# Minibinder design against a Leuconostoc DJ-1/PfpI domain-containing protein

Target sequence: MQIDYLAKNGLLNNHKHTGNTIYLWNDFTSYTNSQKFIKKQVVCDWNLVTANGTAALAFTAEVLKMIDFNDIYSIEKQVALQTLGFYKYSDKYGNPFL

Starting binder: QFKSILIEVDENGNAKVTFDGDVDEDEYSEDIKIMISFFAEAAKKKKKTIRFEIAEDGSPLFPLN

Here is the predicted structure of the unmutated complex.
């Protein structure tokens, strides 16, 4: 039901996209746009954000940017703490608790 | 094959997270739980509903309306 909605509205069929594998999308009979499957962690095209299953936090950052949650740098710092951890984050951005 | 996650803001300004079907939040990976917490804060700040999809293989998708 949900994937037929996305294909019916032309999101996957008219835009660049990604996922764990292209075979996820090939299982849906309404999917016609395999040539715009892009092998990246996250893909944003128009109003569509897609990602593979290892890229949930990168996906988060791109969605937050798209909905204008905060400026790009602040979003990247907030998400980076979760992906890098305290020590690597601190080396790059400084102590997050100061 | 896809499960929806809906994040709404109630009349008191609190985020309400709704999972499609019988899925419990504890069935999702830690990264997805962290993602949900970020989206809950964003929904509260922007006073907007956020809806996204997660495939059975863990691939997330967001169609901004």
């Amino acid at each position: 039901m949900q994937i037929d909605y996305l294909a019916k509205n032309g999101l996957l069929n008219n835009h660049k996209h990604t996922g764990n594998t292209i075979y996820l999308w090939n299982d849906f009979t309404s999917y016609t746009n395999s040539q715009k499957f892009i092998k990246k962690q996250v893909v944003c095209d128009w109003n569509l954000v897609t990602a593979n299953g290892t890229a949930a936090l990168a996906f988060t950052a791109e969605v937050l940017k798209m909905i204008d949650f905060n400026d790009i740098y602040s979003i990247e710092k907030q998400v980076a703490l979760q992906t890098l951890g305290f020590y690597k984050y601190s080396d790059k951005y400084g102590n997050p608790f100061l | 094959q896809f499960k929806s996650i809906l994040i709404e803001v109630d009349e008191n300004g609190n985020a309400k997270v709704t999972f499609d079907g019988d899925v419990d939040e504890d069935e999702y990976s830690e990264d997805i739980k962290i993602m949900i917490s970020f989206f809950a804060e964003a929904a509260k700040k922007k006073k907007k509903t956020i809806r996204f999809e997660i495939a059975e293989d863990g691939s997330p998708l967001f169609p901004l309306n």

All structures and effects on binding described here came from computational prediction, not from laboratory measurement.

## The pairing strand and the helix face

The first candidate was D57G/F62Q. Binder D57 had hydrogen-bonded to target N20, while binder F62 had paired its backbone with target V49 and rested against target V49, F59, V63, M66 and I67. For this variant, we expected binding to be far weaker than the starting design's. The model could not place it reliably. A polar glutamine probably suited that hydrophobic patch poorly, though the glycine may also have contributed.

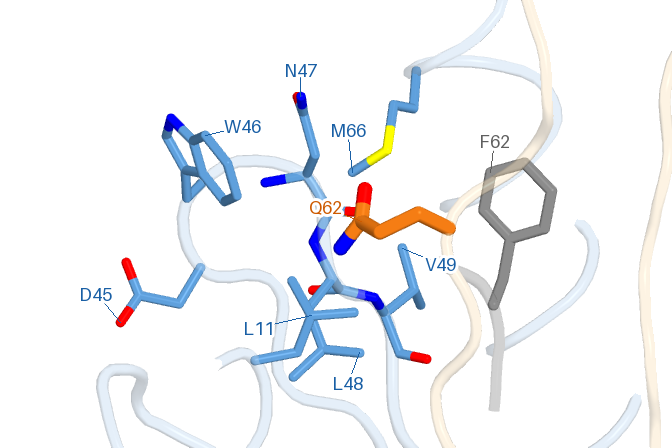
F62Q, with the variant laid onto the earlier pose near target V49 and M66; close-ups show the old side chain in gray, the new in orange and target residues in blue. The close-ups each come from a single predicted structure, whose polar contacts are dashed; the text counts only contacts that most of the models share.

N65I changed the binder's C-terminal residue, which had no consistent contact with the target. The model expected binding to rise. The isoleucine settled against target L11, plausibly covering exposed hydrophobic surface, and binder D31 and M35 gained contacts with target L57 and T60, respectively. This candidate became the incumbent, the best design so far and the base for further substitutions.

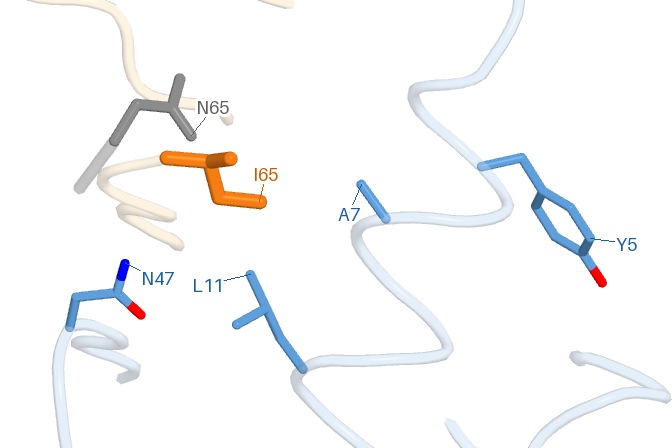
N65I near target Y5, A7, L11 and N47.

In F39W/K48I, binder F39 had nestled among target F59, T60, V63 and L64, whereas binder K48 had only grazed target I67. The complex was predicted to form far less readily, and the incumbent stayed. No dependable binding arrangement emerged. Tryptophan may have been too bulky for the phenylalanine's site, but its effect could not be separated from that of K48I.

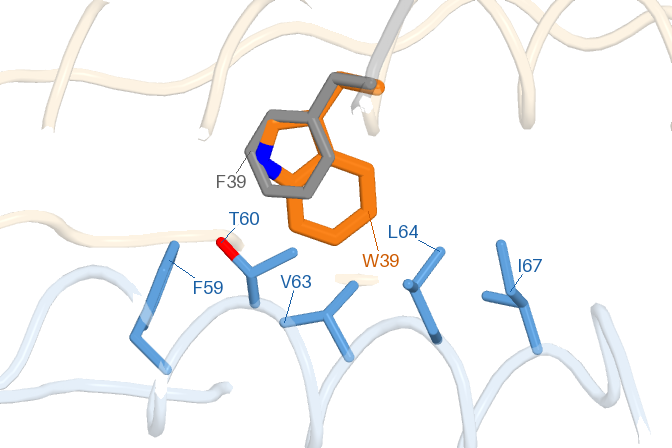
F39W beside target F59, T60, V63 and L64.

E41Q/P63V replaced two peripheral residues: binder E41 had brushed target F69, and binder P63 had lightly touched target L11, N47 and L48. The model suggested that the pair left affinity higher than before. Q41 remained marginal, but the valine sat firmly against target L11. Valine favors strands and may have suited this position better than proline, although neither substitution was tried alone. Both were carried forward.

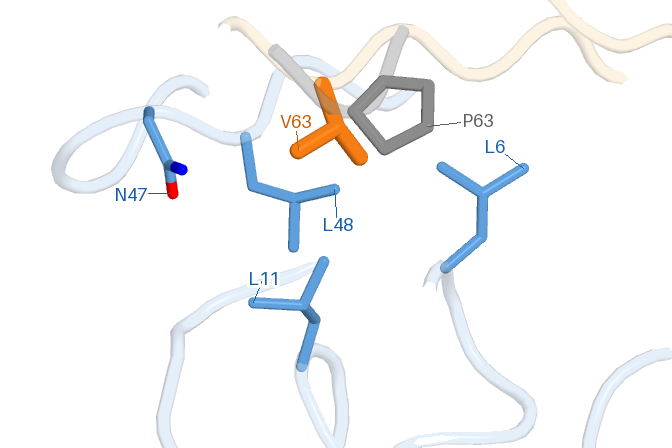
P63V near target L6, L11, N47 and L48.

In A42L/L61K, binder A42 had touched target F69, and binder L61 had lain against target W25, L48 and T50. Predicted affinity, with the incumbent as reference, decreased sharply. L42 met target I67 instead, K61 exchanged target L48 for L6, and the binder helix lost contact with target L57. A charge in a largely nonpolar site, a crowded helix, or both could have been responsible.

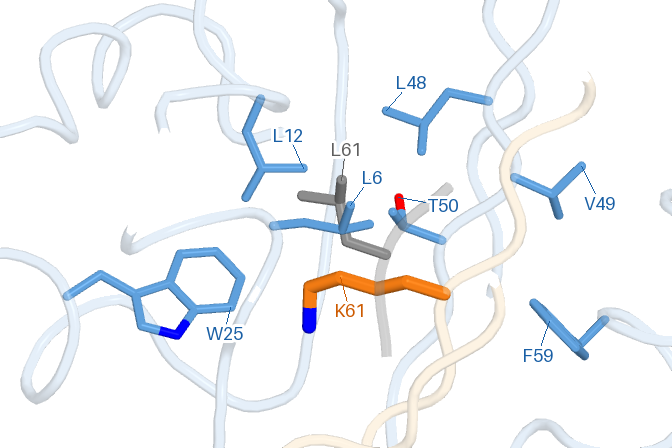
L61K among target L6, W25, L48 and T50.

A42M/S59M again altered the alanine facing target F69, along with a serine that had hydrogen-bonded to the backbone of target N20. We expected binding to be much weaker than the incumbent's. M42 reached target L64 and F69, and M59 spread over target G19, W25 and T50. However, the serine's bond disappeared and binder F2 lost target L24 and F28, suggesting that the extra bulk disturbed the fit.

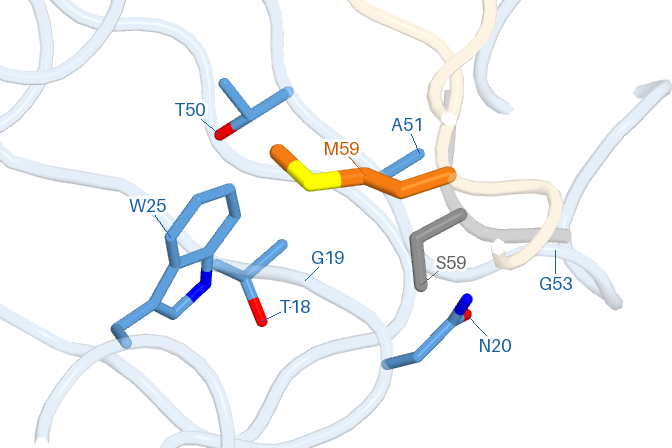
S59M near target G19, N20, W25 and T50.

## The target's N-terminus and the aromatic contacts

R51Y replaced an arginine that had formed a salt bridge with target D4. The model expected binding to hold. The tyrosine lay along target M1, Q2 and I3 and hydrogen-bonded to the I3 backbone, apparently trading one interaction for others of similar worth. The incumbent kept R51.

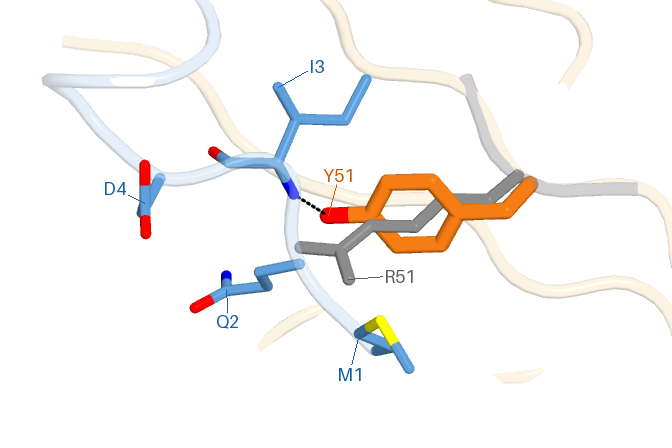
R51Y beside target M1, Q2, I3 and D4.

F38Y/F39Y added a hydroxyl to each of two helix phenylalanines. Binder F38 had contacted target T60, L64, Q78, V79 and Q82, and binder F39 had contacted target F59, T60, V63 and L64. The complex was predicted to form much less readily. Y38 hydrogen-bonded to target Q78 and Q82, and Y39 to target T60, but the rings lost target F59, L64 and V79. The new polar bonds probably failed to repay the lost hydrophobic packing.

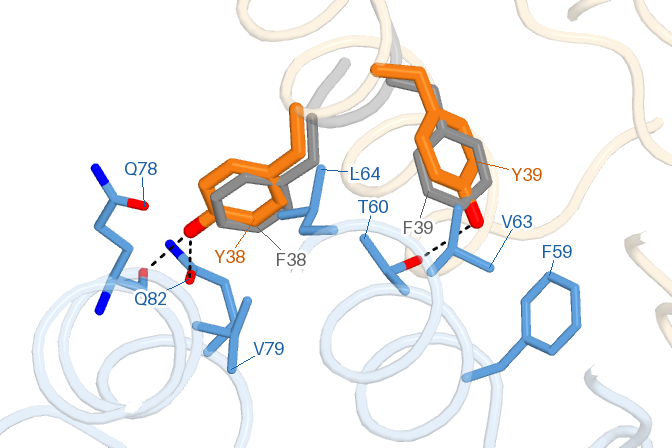
F38Y/F39Y among target F59, T60, L64, Q78, V79 and Q82.

V63F enlarged the binder valine resting on target L11. The model suggested that affinity stayed about where it was, so the valine was retained. The ring additionally reached target L6, N47 and L48, while binder F62 lost its packing against target V49. The gain at one position may have been offset at its neighbor.

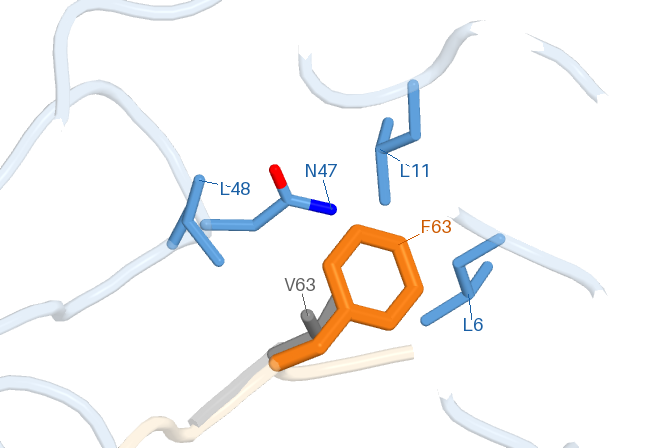
V63F near target L6, L11, N47 and L48.

R51E/I65Q changed the arginine paired with target D4 and the terminal isoleucine, which by then only skimmed target I3. Predicted affinity increased relative to the incumbent. E51 touched target M1 and hydrogen-bonded to the backbone of target M1 and Q2. Q65 found no lasting partner, while binder L64 gained packing against target N47. A carboxylate could suit the backbone NH groups at a chain's start, but neither substitution was isolated. The pair became part of the incumbent.

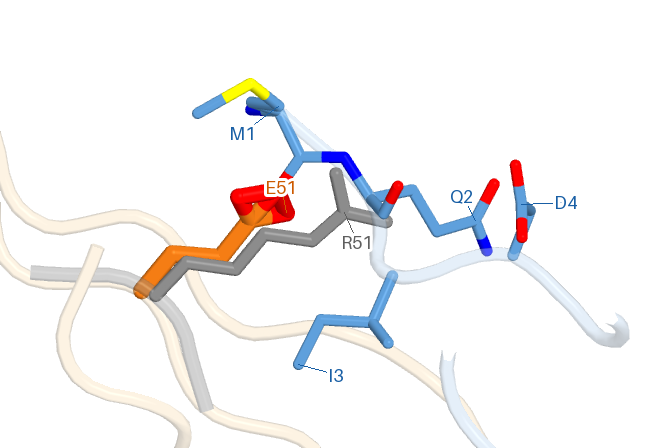
R51E beside target M1, Q2, I3 and D4.

## The binder's tail and the interface rim

In L64I/Q65K, binder L64 had made backbone hydrogen bonds to target N47 and leaned on target N47 and M66, while binder Q65 had been essentially free. We expected binding to be far weaker than the incumbent's. I64 kept the hydrogen bonds but lost its packing on target N47, and K65 stayed unengaged. Binder F2 and A55 also lost target L24. These modest shifts did not readily explain so large a drop.

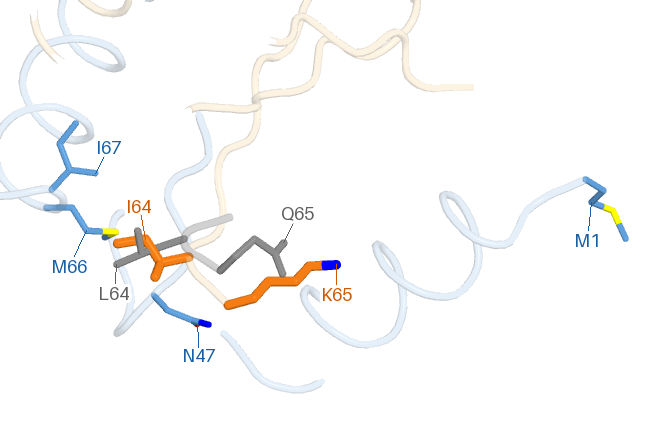
L64I/Q65K near target M1, N47, M66 and I67.

E51T removed the glutamate bonded to the backbone of target M1 and Q2. The model expected binding to remain much the same. The threonine scarcely reached target M1, but binder S4 picked up a hydrogen bond to that residue's backbone and a contact with target Q2, possibly compensating. E51 stayed in the incumbent.

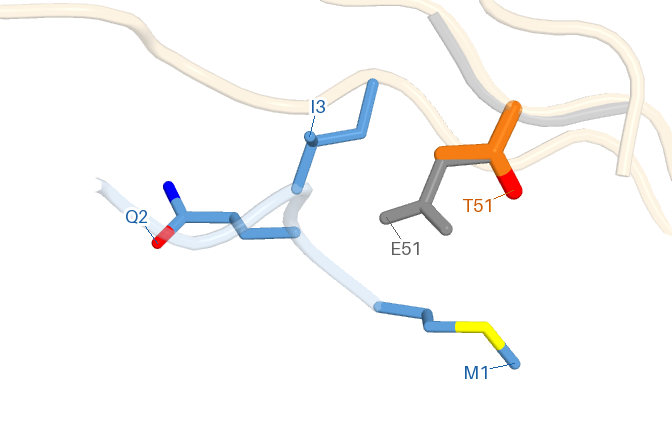
E51T near target M1, Q2 and I3.

I34R/A42E put charges on the binder helix, where I34 had touched target L57 and Q82 and A42 had faced target F69. The complex was predicted to form less readily. R34 made no persistent contact, E42 lay against target L64 and F69, and binder D31 lost target L57. Both charged side chains were probably poor matches for these mostly hydrophobic surfaces.

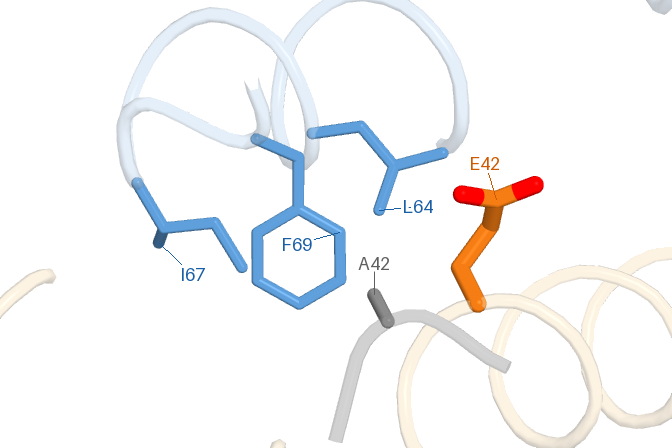
A42E beside target L64, I67 and F69.

## Along the pairing strand

F62I shrank the binder residue that had paired with target V49 and also covered target F59, V63, M66 and I67. The model suggested that affinity was roughly unchanged. Isoleucine kept the backbone pairing and the contacts with target V49, F59 and V63, giving up M66 and I67. Hydrophobic character thus seemed more important here than an aromatic ring. The incumbent retained F62.

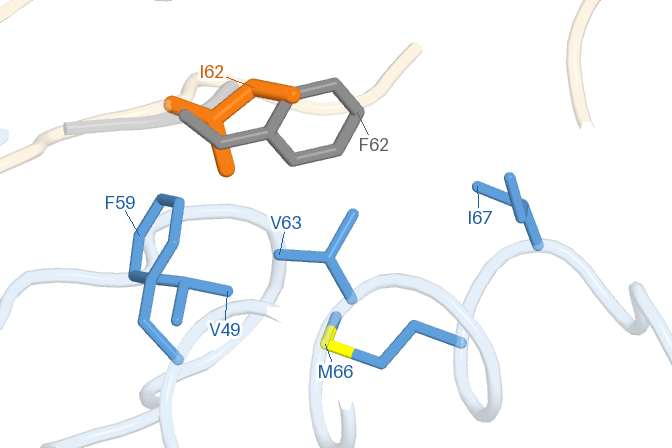
F62I among target V49, F59, V63, M66 and I67.

In D31L/S59V, binder D31 had rested on target L57, and binder S59 had hydrogen-bonded to the backbone of target N20. Predicted affinity decreased against the incumbent. L31 only brushed target T54 and A56, and V59 touched target G19 and N20 without the hydrogen bond. Binder I34 and F38 also lost target L57 and L64, respectively. As with S59M, removing the hydroxyl may have mattered, but a second substitution clouded the comparison.

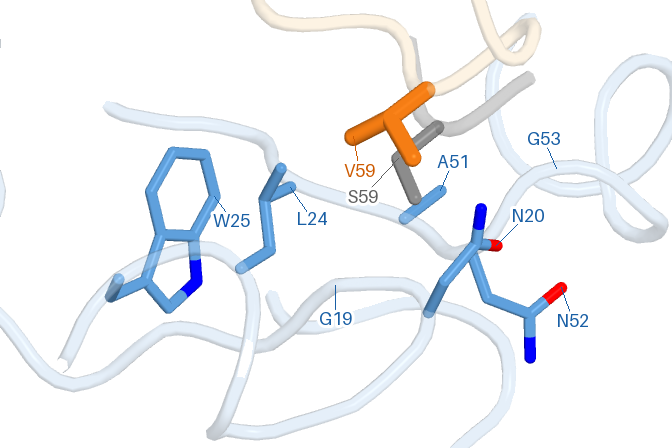
S59V near target G19, N20, L24 and W25.

In D57N/P60L, binder D57 had touched target N20 and L24, bonding to N20 through its own backbone. Binder P60 had paired with target A51 and contacted target F59. We expected binding to be on par with the incumbent's. Both new residues preserved these interactions, and L60 added target A56. Backbone bonds depend little on side-chain identity, which probably explained the tolerance. Neither substitution was kept.

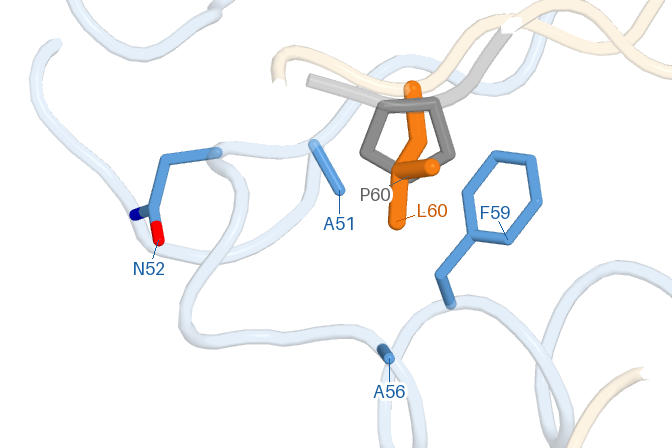
P60L beside target A51, N52, A56 and F59.

L61I altered the leucine lying against target W25, L48 and T50. The model expected binding to hold, and the incumbent stood. Isoleucine kept target L48 and T50 but no longer reached W25, while binder E53 approached the similarly charged target D4. Unlike the earlier lysine, it preserved the position's nonpolar character, which may have been enough.

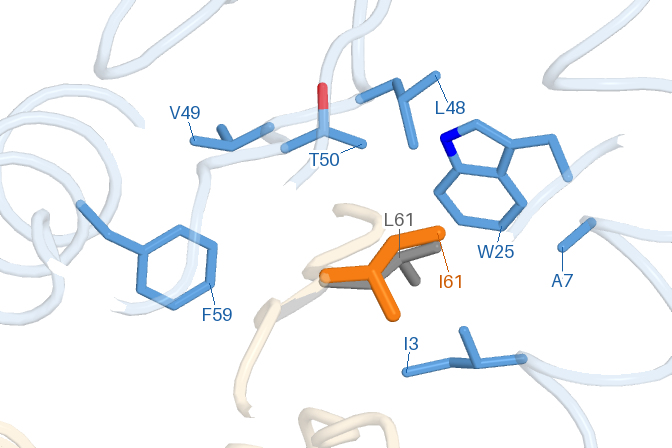
L61I near target W25, L48, V49 and T50.

In V63S/L64I, binder V63 had contacted target I3 and L11, and binder L64 had bonded to target N47 and packed against target N47 and M66. The complex was predicted to form less readily than the incumbent's. The serine kept only target L11, whereas I64 retained the leucine's contacts and added target I67. Reduced hydrophobic cover at position 63 was a plausible cause, though L64I had also appeared in an earlier unfavorable pair.

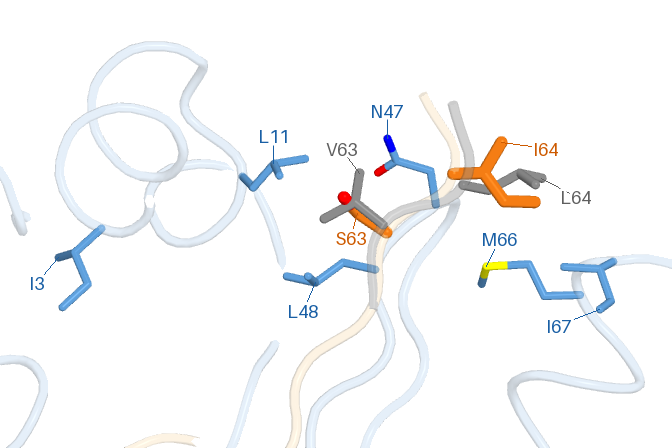
V63S/L64I near target I3, L11, N47, M66 and I67.

E51D shortened the side chain that had reached the backbone of target M1 and Q2. The model suggested that affinity remained about level, and the substitution was not adopted. Aspartate made no sustained target contact. Together with E51T, this implied that the glutamate's hydrogen bonds were dispensable.

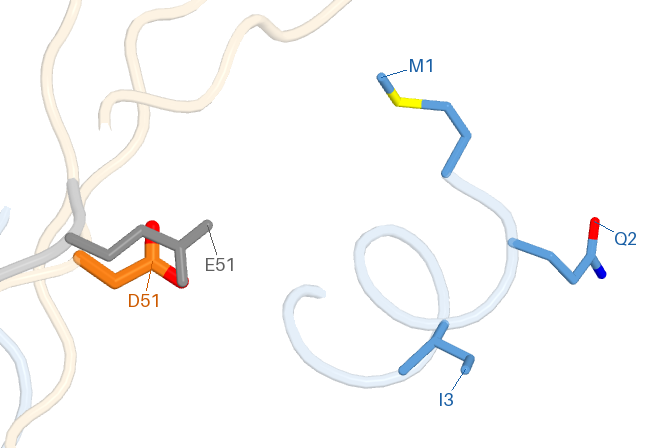
E51D near target M1, Q2 and I3.

## The resulting complex

The best design was the incumbent established by R51E/I65Q, which differed from the start by E41Q/R51E/P63V/N65Q. Its predicted binding was far stronger than the starting design's, and its interface was modelled with confidence.

Final binder: QFKSILIEVDENGNAKVTFDGDVDEDEYSEDIKIMISFFAQAAKKKKKTIEFEIAEDGSPLFVLQ

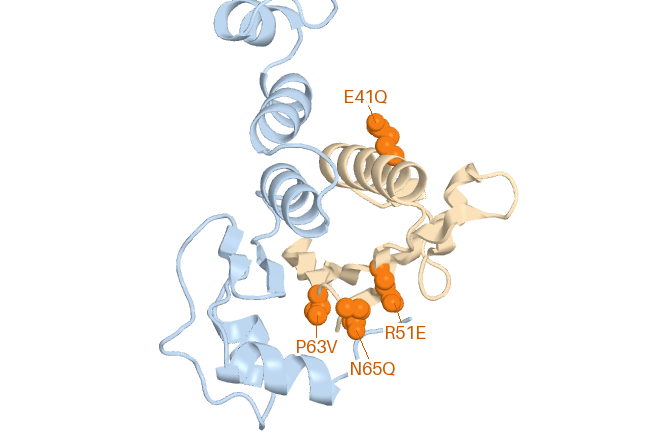
The whole final complex, with the target in pale blue, the binder in pale orange and side chains that differ from the start as orange spheres.

## What the predictions favor on this target

The predictions favor a binder strand paired with the target's backbone, with binder positions 60, 62 and 64 bonded to target A51, V49 and N47. Nonpolar side chains suit this strand: proline or leucine at 60, leucine or isoleucine at 61, phenylalanine or isoleucine at 62, and valine or phenylalanine at 63, over target L11. Leucine is the safer choice at 64, and serine at 59 supplies a hydrogen bond to target N20.

On the binder helix, the favored arrangement has F38 and F39 against the surface around target F59, T60 and L64, with I34 on target L57 and a small alanine at 42 facing target F69. Binder position 51 is permissive, and position 65 needs no target contact in the final design.

The predictions argue against polar or charged side chains at binder positions 34 and 61–63, tyrosines at 38 and 39, tryptophan at 39, larger residues at 42, hydrophobic replacements at 59 and isoleucine at 64. Each of these warnings rests on paired substitutions, so individual blame remains uncertain. Across the candidates, preserving the hydrophobic fit appeared to matter more than adding hydrogen bonds or contacts.